The target was an arginine transporter from Alphaproteobacteria.

Target sequence: MKTFAFAAALAVFSVPVIEAHAGPIESACLRSDRPGASRGLCGCIQNAADLTLTRGDQKQAARFFRDPHEAQEVRQSDRRRDAAFWERYRRFGATAEAFCS

Starting nanobody, numbered sequentially rather than by an antibody scheme: QVQLVETGGGLVQPGGSLRLSCTASGFTFSSVYSYWVRQAPGKGLEWLSGISERSGSTSYARSVKGRFTISRDNAKNTLYLQMNSLQPDDTAVYFCVKDSLLLPGLDYFDYWGQGTQVTVSS

Predicted complex (target, then binder):
């Protein structure tokens, strides 16, 4: 009793797609209602984030573009981790101001 | 001259409602993100709510979400805060604040209104 199924491995002809991905800050900036949100400005802000923030920091900061209230929660937090993040976020802001304004 | 003037505060019983207004002049109000903040007696500033330039995005502090509603009328250069279900710990001076344009929460607030007192007491 041996039945061979036909070669189902040839049923999927996938072409690899290489996609460029905007970083998390650039993506959040472009989706925002902020004045001047453009590919140029948001890309420049992403570059400042790459210089000053870790990848995890960038994911947290990206949420602030969608919900600015989270920034105030972090700014007002008593936790040492949040205070340390806020200092890096301030430096990110200063860097973006220097290079992107 | 840049000016922000808050009105609409007063004394209200617990469970009551107030509507605050902030009238802006001396700048293009429709071009700035705007906030409401408050300061209770003996406390630091508490951020309450923000609204984008064209009202496409709003956000709220946990302490007020579901009770307070921010809105704006760009034709009248006016920011509003509708406050419902007021409680004694909502007692504070309320301020409107204009944003600078760079990044959320990093605003160097150059201008504040004088504030309007809200007192919630029976």
């Amino acid at each position: 009793m041996k039945t061979f199924a036909f070669a189902a491995a040839l049923a999927v002809f996938s072409v690899p797609v290489i996609e460029a991905h905007a970083g998390p800050i650039e993506s959040a900036c472009l989706r925002s209602d902020r004045p001047g949100a453009s590919r140029g400005l948001c890309g420049c802000i992403q570059n400042a984030a790459d210089l000053t923030l870790t990848r995890g920091d960038q994911k947290q900061a990206a949420r602030f573009f969608r919900d600015p209230h989270e920034a105030q929660e972090v700014r007002q937090s008593d936790r040492r981790r949040d205070a340390a993040f806020w200092e890096r976020y301030r430096r990110f802001g200063a860097t973006a101001e220097a290079f992107c304004s | 001259q840049v000016q922000l003037v808050e009105t609409g505060g007063g004394l209200v019983q617990p469970g009551g409602s107030l509507r605050l207004s902030c009238t802006a002049s001396g700048f293009t109000f429709s071009s700035v993100y705007s906030y409401w903040v408050r300061q209770a007696p003996g406390k630091g500033l508490e951020w309450l709510s923000g609204i984008s330039e064209r009202s496409g995005s709003t956000s709220y502090a946990r302490s007020v979400k579901g009770r307070f509603t921010i809105s704006r009328d760009n034709a009248k250069n006016t920011l509003y805060l509708q406050m419902n279900s007021l409680q004694p710990d909502d007692t504070a001076v309320y301020f409107c604040v204009k944003d600078s344009l760079l990044l959320p929460g990093l605003d160097y607030f150059d201008y504040w209104g004088q504030g309007t007192q809200v007192t919630v007491s029976s």

All structures and outcomes here were computed by a predictive model, and none was measured in an assay.

## Mutant 1: Ser57 and Phe109

The binder received alanine in place of Ser57 in CDR2 and arginine in place of Phe109 in CDR3. The old residues had only grazed target Arg66 and Arg75, respectively. The predicted interaction was weakened, so the starting design remained the incumbent, the best so far. No reliable pose emerged to show which change was responsible.

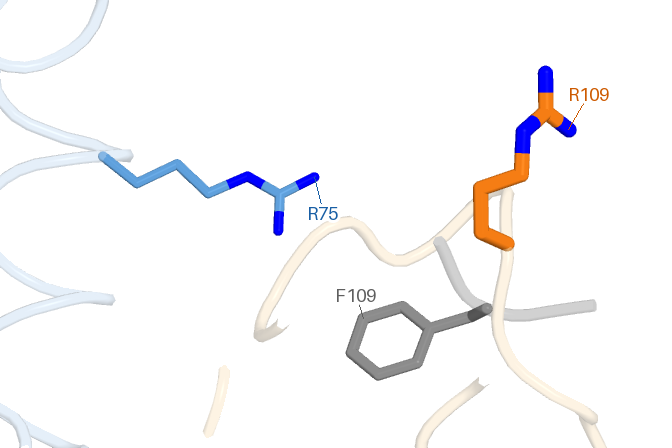
Arginine in place of Phe109, overlaid on the earlier pose near target Arg75, with the old side chain gray, the new orange and the target blue. Throughout, dashed lines are the polar contacts of just the one model drawn; a bond that most other predictions lack is treated as absent in the text.

## Mutant 2: Ser31, Phe109 and Asp110

Arginine in place of Phe109 now came with aspartate in place of Ser31 in CDR1 and glycine in place of Asp110 in CDR3. Ser31 had brushed target Pro35 and Phe109 target Arg75, while Asp110 had no steady partner. Predicted affinity increased, and this mutant became the incumbent.

Asp31 packed against target Pro35, while Arg109 and Gly110 made no lasting contact. Elsewhere, binder Tyr35 gained packing against target Gln72, and binder Pro104 against target Arg34. The loops may have settled more snugly, though no single change could be credited.

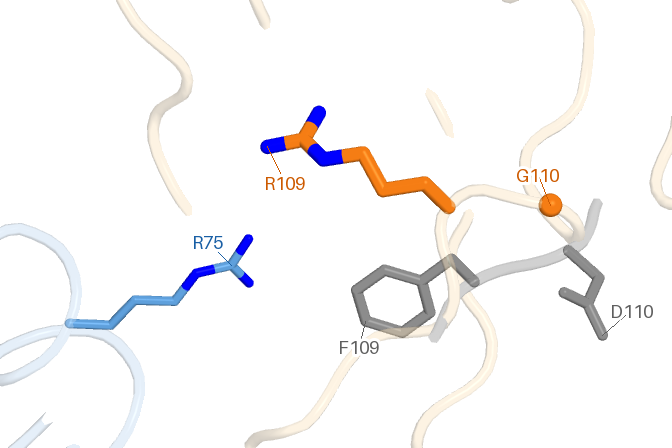
Arginine in place of Phe109 and glycine in place of Asp110, with target Arg75.

## Mutant 3: Glu53, Leu101 and Gly105

This mutant had leucine in place of Glu53 in CDR2, plus tyrosine in place of Leu101 and glutamate in place of Gly105 in CDR3. Target Arg34 had formed a salt bridge with Glu53 and a backbone hydrogen bond with Leu101, while Gly105 had skimmed target Ala71, Gln72, Arg75 and Trp86. The modelled complex was far less stable and had no dependable pose. Losing the charge pair or crowding the glycine's space could each have contributed.

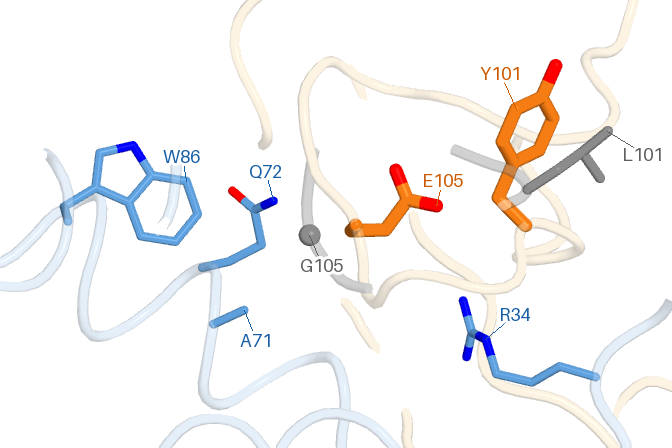
Glutamate in place of Gly105 and tyrosine in place of Leu101, with target Arg34, Ala71, Gln72 and Trp86.

## Mutant 4: Tyr33, Glu53 and Ser55

Leucine went in place of Tyr33 in CDR1, with threonine in place of Glu53 and lysine in place of Ser55 in CDR2. On the target, Tyr33 had rested on Pro68, Glu53 had paired with Arg34, and Ser55 had grazed Asp33. The binder was predicted to hold on far more loosely than the incumbent and could not be placed confidently. Aromatic rings stack well on proline, making the lost tyrosine one plausible cause.

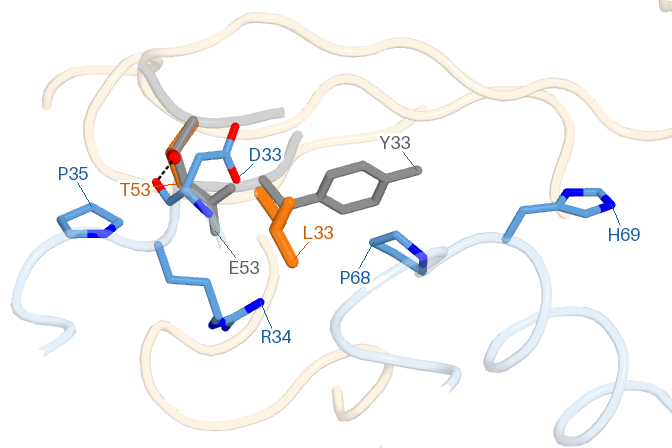
Threonine in place of Glu53 and leucine in place of Tyr33, with target Asp33, Arg34 and Pro68.

## Mutant 5: Tyr33, Gly105 and Leu106

The changes were valine in place of Tyr33, lysine in place of Gly105 and phenylalanine in place of Leu106. Tyr33 had covered target Pro68, Gly105 had lain near target Arg75, and Leu106 had packed against target Trp86 and Tyr89. The target was expected to be bound far worse than by the incumbent. Without a trustworthy pose, repulsion between the lysine and Arg75 was only one possibility, alongside disturbed packing.

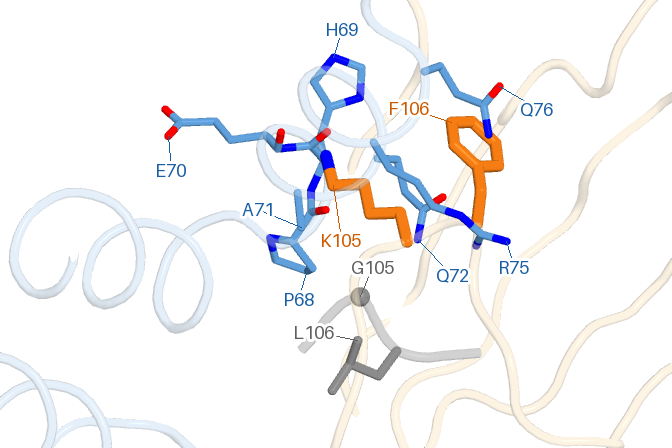
Phenylalanine in place of Leu106 and lysine in place of Gly105, overlaid on the earlier pose, with target Ala71, Gln72 and Arg75.

## Mutant 6: Ser55 and Pro104

Arginine in place of Ser55 accompanied leucine in place of Pro104 in CDR3. Ser55 had scarcely reached target Asp33, whereas Pro104 had nestled against target Arg34, Phe64 and Phe65 and made a backbone hydrogen bond to target Tyr89. The predicted interaction was greatly weakened, and the pose became uncertain. Proline's rigid ring may have both fitted this aromatic patch and shaped the loop.

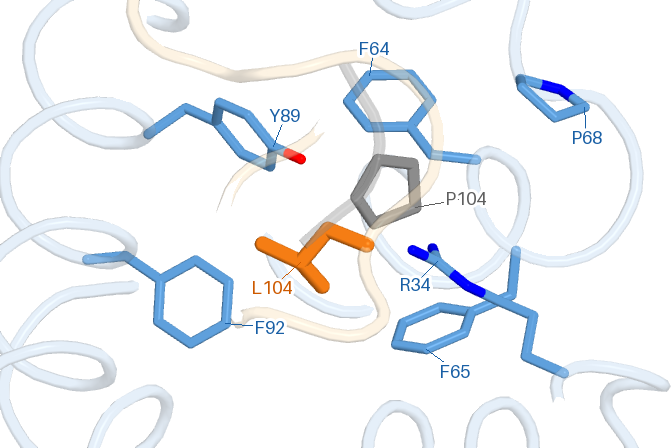
Leucine in place of Pro104, with target Arg34, Phe64, Phe65 and Tyr89.

## Mutant 7: Asp31 and Arg109

The binder took tryptophan in place of Asp31, which had leaned on target Pro35, and phenylalanine in place of Arg109, which had no steady partner. Computed affinity decreased relative to the incumbent. Yet Trp31 kept the Pro35 contact, Phe109 packed against target Arg75, and binder Tyr35 and Pro104 both gained packing against target Pro68. These added contacts did not explain the loss.

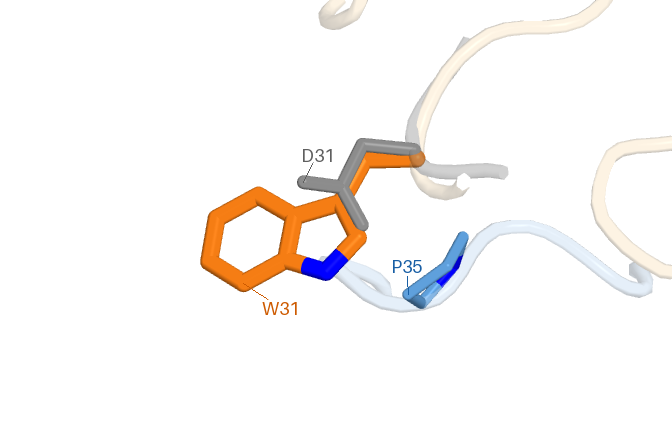
Tryptophan in place of Asp31, with target Pro35.

## Mutant 8: Tyr35

The sole change was phenylalanine in place of Tyr35, a CDR1 residue that had lain against target Gln72. The complex was predicted to be far less stable, with no convincing pose. Since only a hydroxyl was removed, that group probably mattered, perhaps as a hydrogen-bonding partner for the polar glutamine.

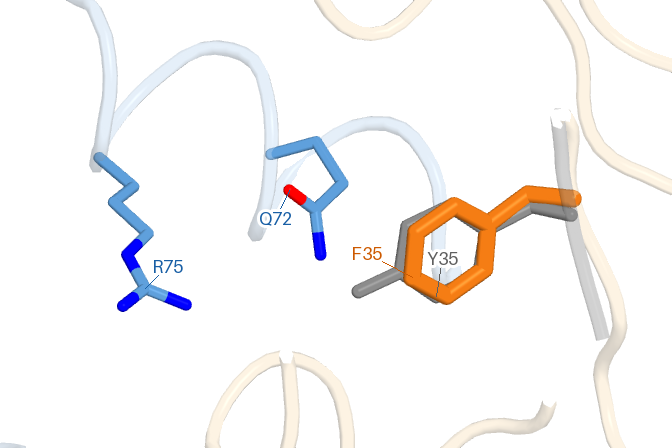
Phenylalanine in place of Tyr35, with target Gln72 and Arg75.

## Mutant 9: Tyr33 and Asp107

Tryptophan in place of Tyr33 was paired with threonine in place of Asp107 in CDR3. Tyr33 had sat on target Pro68, and Asp107 had lightly touched target Arg75. The modelled binder held on far more loosely than the incumbent, and its placement was unclear. The larger ring may have fitted poorly, or a useful negative charge near Arg75 may have been lost.

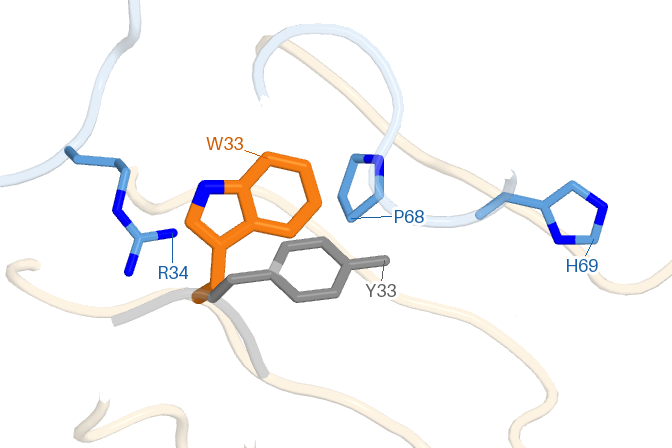
Tryptophan in place of Tyr33, with target Arg34, Pro68 and His69.

## Mutant 10: Ser55

Arginine in place of Ser55, which had grazed target Asp33, was now tried alone. The target was predicted to be bound better, and this mutant became the incumbent. Arg55 still only brushed Asp33, so any benefit may have come from longer-range attraction between opposite charges. The result also implicated the leucine at binder position 104 in mutant 6's loss.

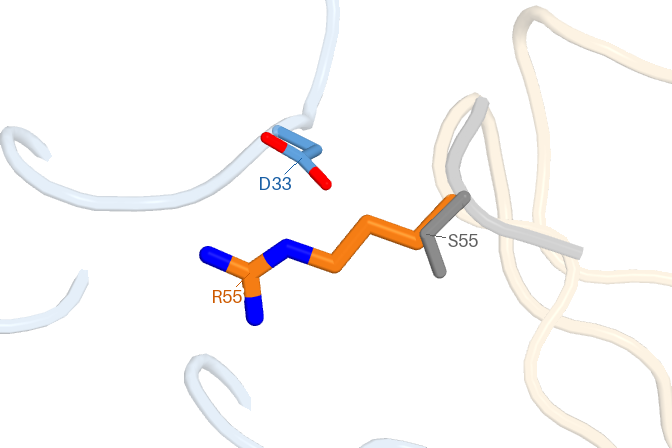
Arginine in place of Ser55, with the old binder overlaid on the new pose near target Asp33.

## Mutant 11: Glu53

Proline went in place of Glu53, which in this incumbent had packed against target Asp33 despite their like charges. The computed interaction was greatly weakened. Pro53 touched target Asp33 and Pro35, and neighbouring residues gained contacts. However, binder Tyr33 lost its hydrogen bond and packing with target His69, and framework Trp47 lost its backbone hydrogen bond to target Gln76. Proline's constrained backbone may have shifted the binder at a cost exceeding any relief from repulsion.

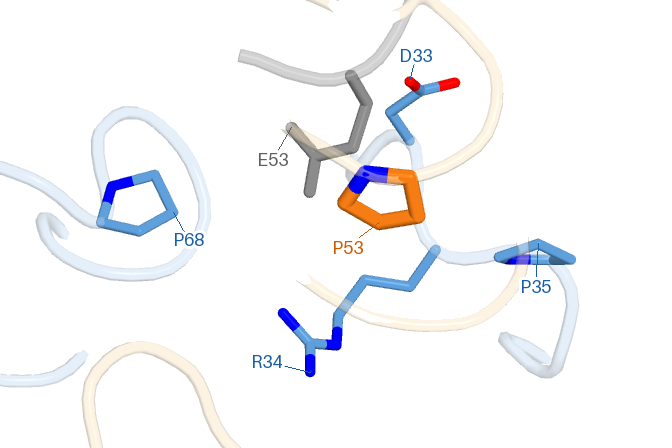
Proline in place of Glu53, with target Asp33, Arg34, Pro35 and Pro68.

## Mutant 12: Thr28 and Glu53

Serine in place of Thr28, a CDR1 residue without a steady partner, joined proline in place of Glu53, the neighbour of target Asp33. Predicted affinity decreased sharply against the incumbent. Ser28 made no lasting contact, Pro53 again met target Asp33 and Pro35, and the same bonds to target His69 and Gln76 disappeared, suggesting that proline was again responsible.

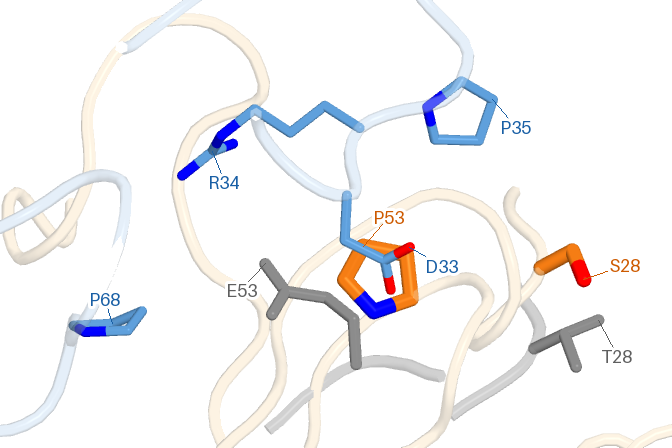
Proline in place of Glu53 and serine in place of Thr28, with target Asp33 and Pro35.

## Mutant 13: Ser57

The binder received tyrosine in place of Ser57, which had made both backbone and side-chain hydrogen bonds to target His69. The modelled complex was far less stable. Tyr57 found no steady partner, binder Tyr33 lost its bond to His69, and binder Leu101 lost its packing against target Pro35. The bulky ring probably could not fit where serine had.

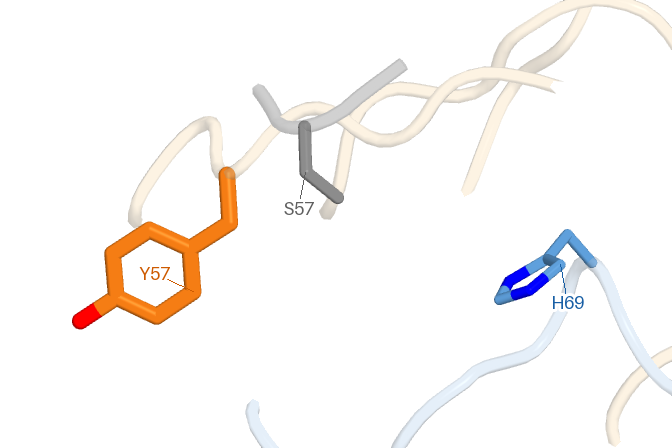
Tyrosine in place of Ser57, with target His69.

## Mutant 14: Tyr33

Histidine went in place of Tyr33, which had packed against target Pro68, His69 and Gln72 and hydrogen-bonded to His69. The binder was expected to hold on far more loosely than the incumbent, and no reliable pose emerged. With the earlier leucine, valine and tryptophan mutants, this isolated change suggested a need for tyrosine's particular shape and reach.

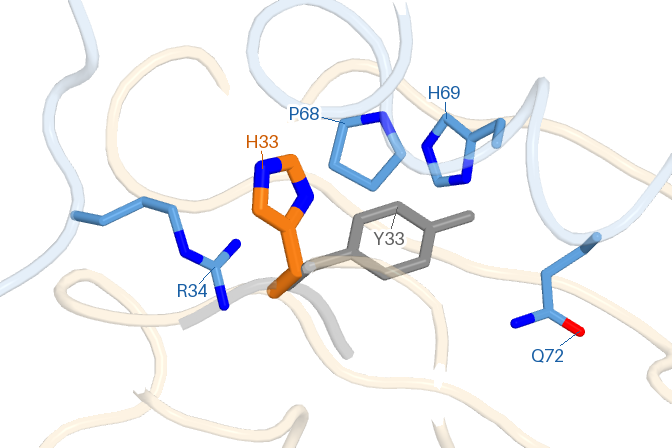
Histidine in place of Tyr33, with target Pro68, His69 and Gln72.

## Mutant 15: Glu53, Arg55 and Ser57

CDR2 took proline in place of Glu53, serine in place of Arg55 and alanine in place of Ser57. Glu53 and Arg55 had bordered target Asp33, and Ser57 had bonded to target His69. The target was predicted to be bound far worse than by the incumbent. Ser55 gained a backbone hydrogen bond to Asp33, but Pro53 and Ala57 lacked steady contacts, and binder Tyr33 lost its bond to His69. Proline alone could have accounted for the drop.

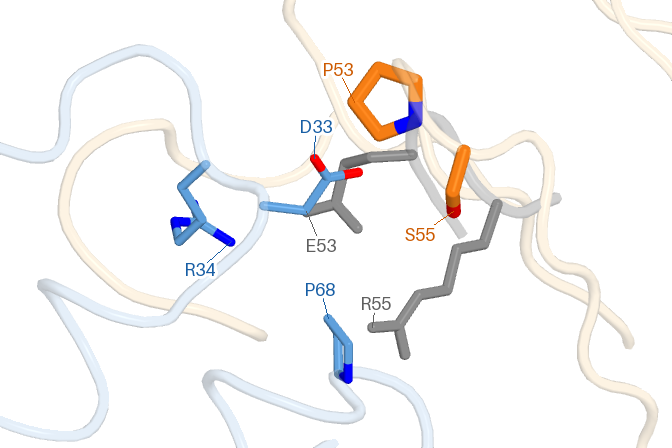
Proline in place of Glu53 and serine in place of Arg55, with target Asp33, Arg34 and Pro68.

## Mutant 16: Glu53, Arg55 and Tyr108

Proline in place of Glu53 and serine in place of Arg55, both beside target Asp33, came with glutamate in place of Tyr108, a CDR3 residue with no steady partner. The predicted interaction was weakened. Pro53 only grazed Asp33, and Ser55 and Glu108 made no lasting contact. Binder Tyr33 and Ser57 each lost a hydrogen bond to target His69, possibly reflecting a shifted pose.

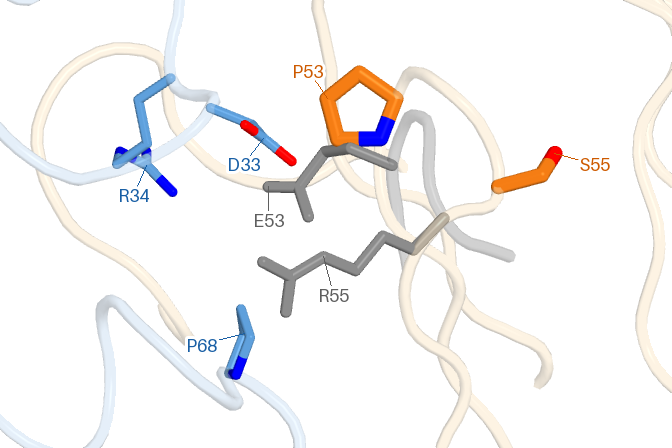
Proline in place of Glu53 and serine in place of Arg55, shown with target Asp33, Arg34 and Pro68.

## Mutant 17: Arg55 and Tyr108

This mutant had just serine in place of Arg55, which had brushed target Asp33, and glutamate in place of Tyr108, which had no lasting contact. Predicted affinity increased, and both changes passed into a new incumbent.

Neither new residue touched the target steadily. Binder Tyr33 and Ser57 again lost bonds to target His69, so those were evidently dispensable. Instead, binder Tyr35 gained packing against target Pro68 and a hydrogen bond to target Gln72, while binder Ser59 bonded to target Asp67. Because serine at position 55 had earlier fared worse than arginine, Glu108 was the likelier source of the gain, perhaps acting through charge or loop shape. Mutant 16 differed only by Pro53, which again implicated that proline.

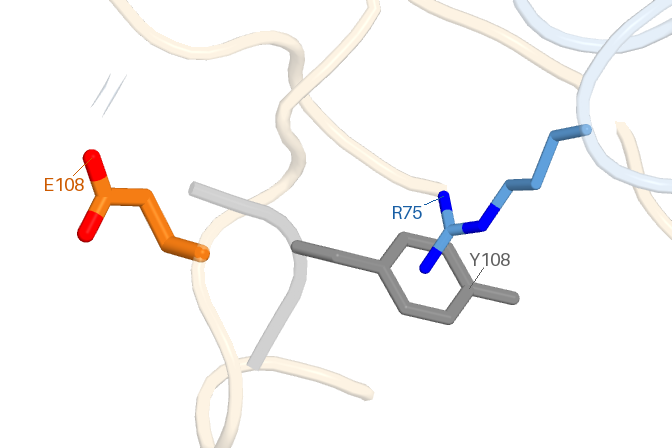
Glutamate in place of Tyr108, with target Arg75.

## Mutant 18: Ser59 and Leu106

Tyrosine in place of Ser59 in CDR2 accompanied methionine in place of Leu106. Ser59 had bonded to target Asp67 and touched target His69, while Leu106 had rested against target Trp86 and Tyr89. The modelled complex was less stable than the incumbent's.

Tyr59 kept His69 but bonded to target Glu73 instead, and Met106 traded Trp86 for target Arg90. Binder Tyr35 lost its recent gains, and binder Asp99 lost a salt bridge to target Arg34. Either longer side chain could have nudged the interface out of register.

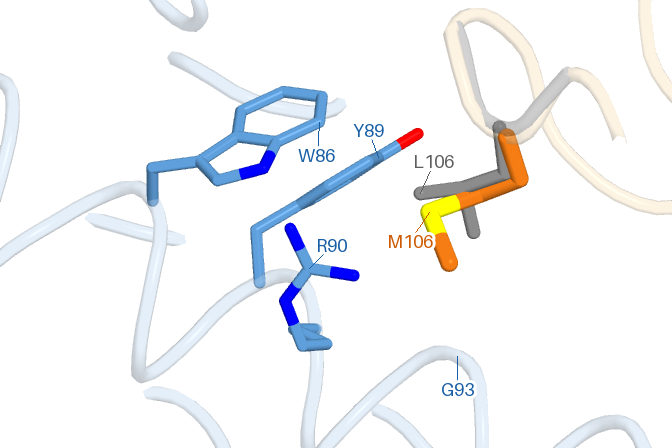
Methionine in place of Leu106, with target Trp86, Tyr89 and Arg90.

## What the predictions favored

The best design overall was mutant 17: QVQLVETGGGLVQPGGSLRLSCTASGFTFSDVYSYWVRQAPGKGLEWLSGISERSGSTSYARSVKGRFTISRDNAKNTLYLQMNSLQPDDTAVYFCVKDSLLLPGLDERGYWGQGTQVTVSS

It carried aspartate in place of Ser31, glutamate in place of Tyr108, arginine in place of Phe109 and glycine in place of Asp110. It was predicted to bind far better than the start, with moderate confidence in the modelled interface.

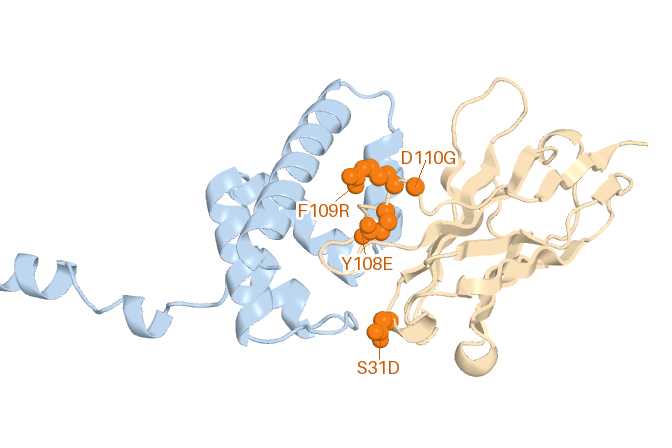
The final complex, with the target pale blue, the binder pale orange and side chains differing from the start as orange spheres.

The predictions favored a hydrophobic CDR3 core. Binder Leu102 and Leu103 met target Ile45, with Leu103 also reaching target Phe65 and Phe92. Binder Pro104 fitted against target Phe64 and Phe65, and binder Leu106 against target Trp86 and Tyr89, with a small glycine between them. Acidic residues flanked this core, binder Asp99 pairing with target Arg34 and binder Asp107 with target Arg75.

Along the target's stretch from Asp67 to Gln76, the favored binder kept tyrosines at 33 and 35, framework Trp47, and small polar serines at 57 and, less certainly, 59. The clearest things to avoid in the binder were histidine at 33, phenylalanine at 35, proline at 53, tyrosine at 57 and leucine at 104. Charged residues at 105 were also suspect, though never tested alone. Overall, the predictions favored preserving the central contacts and varying residues at their margins.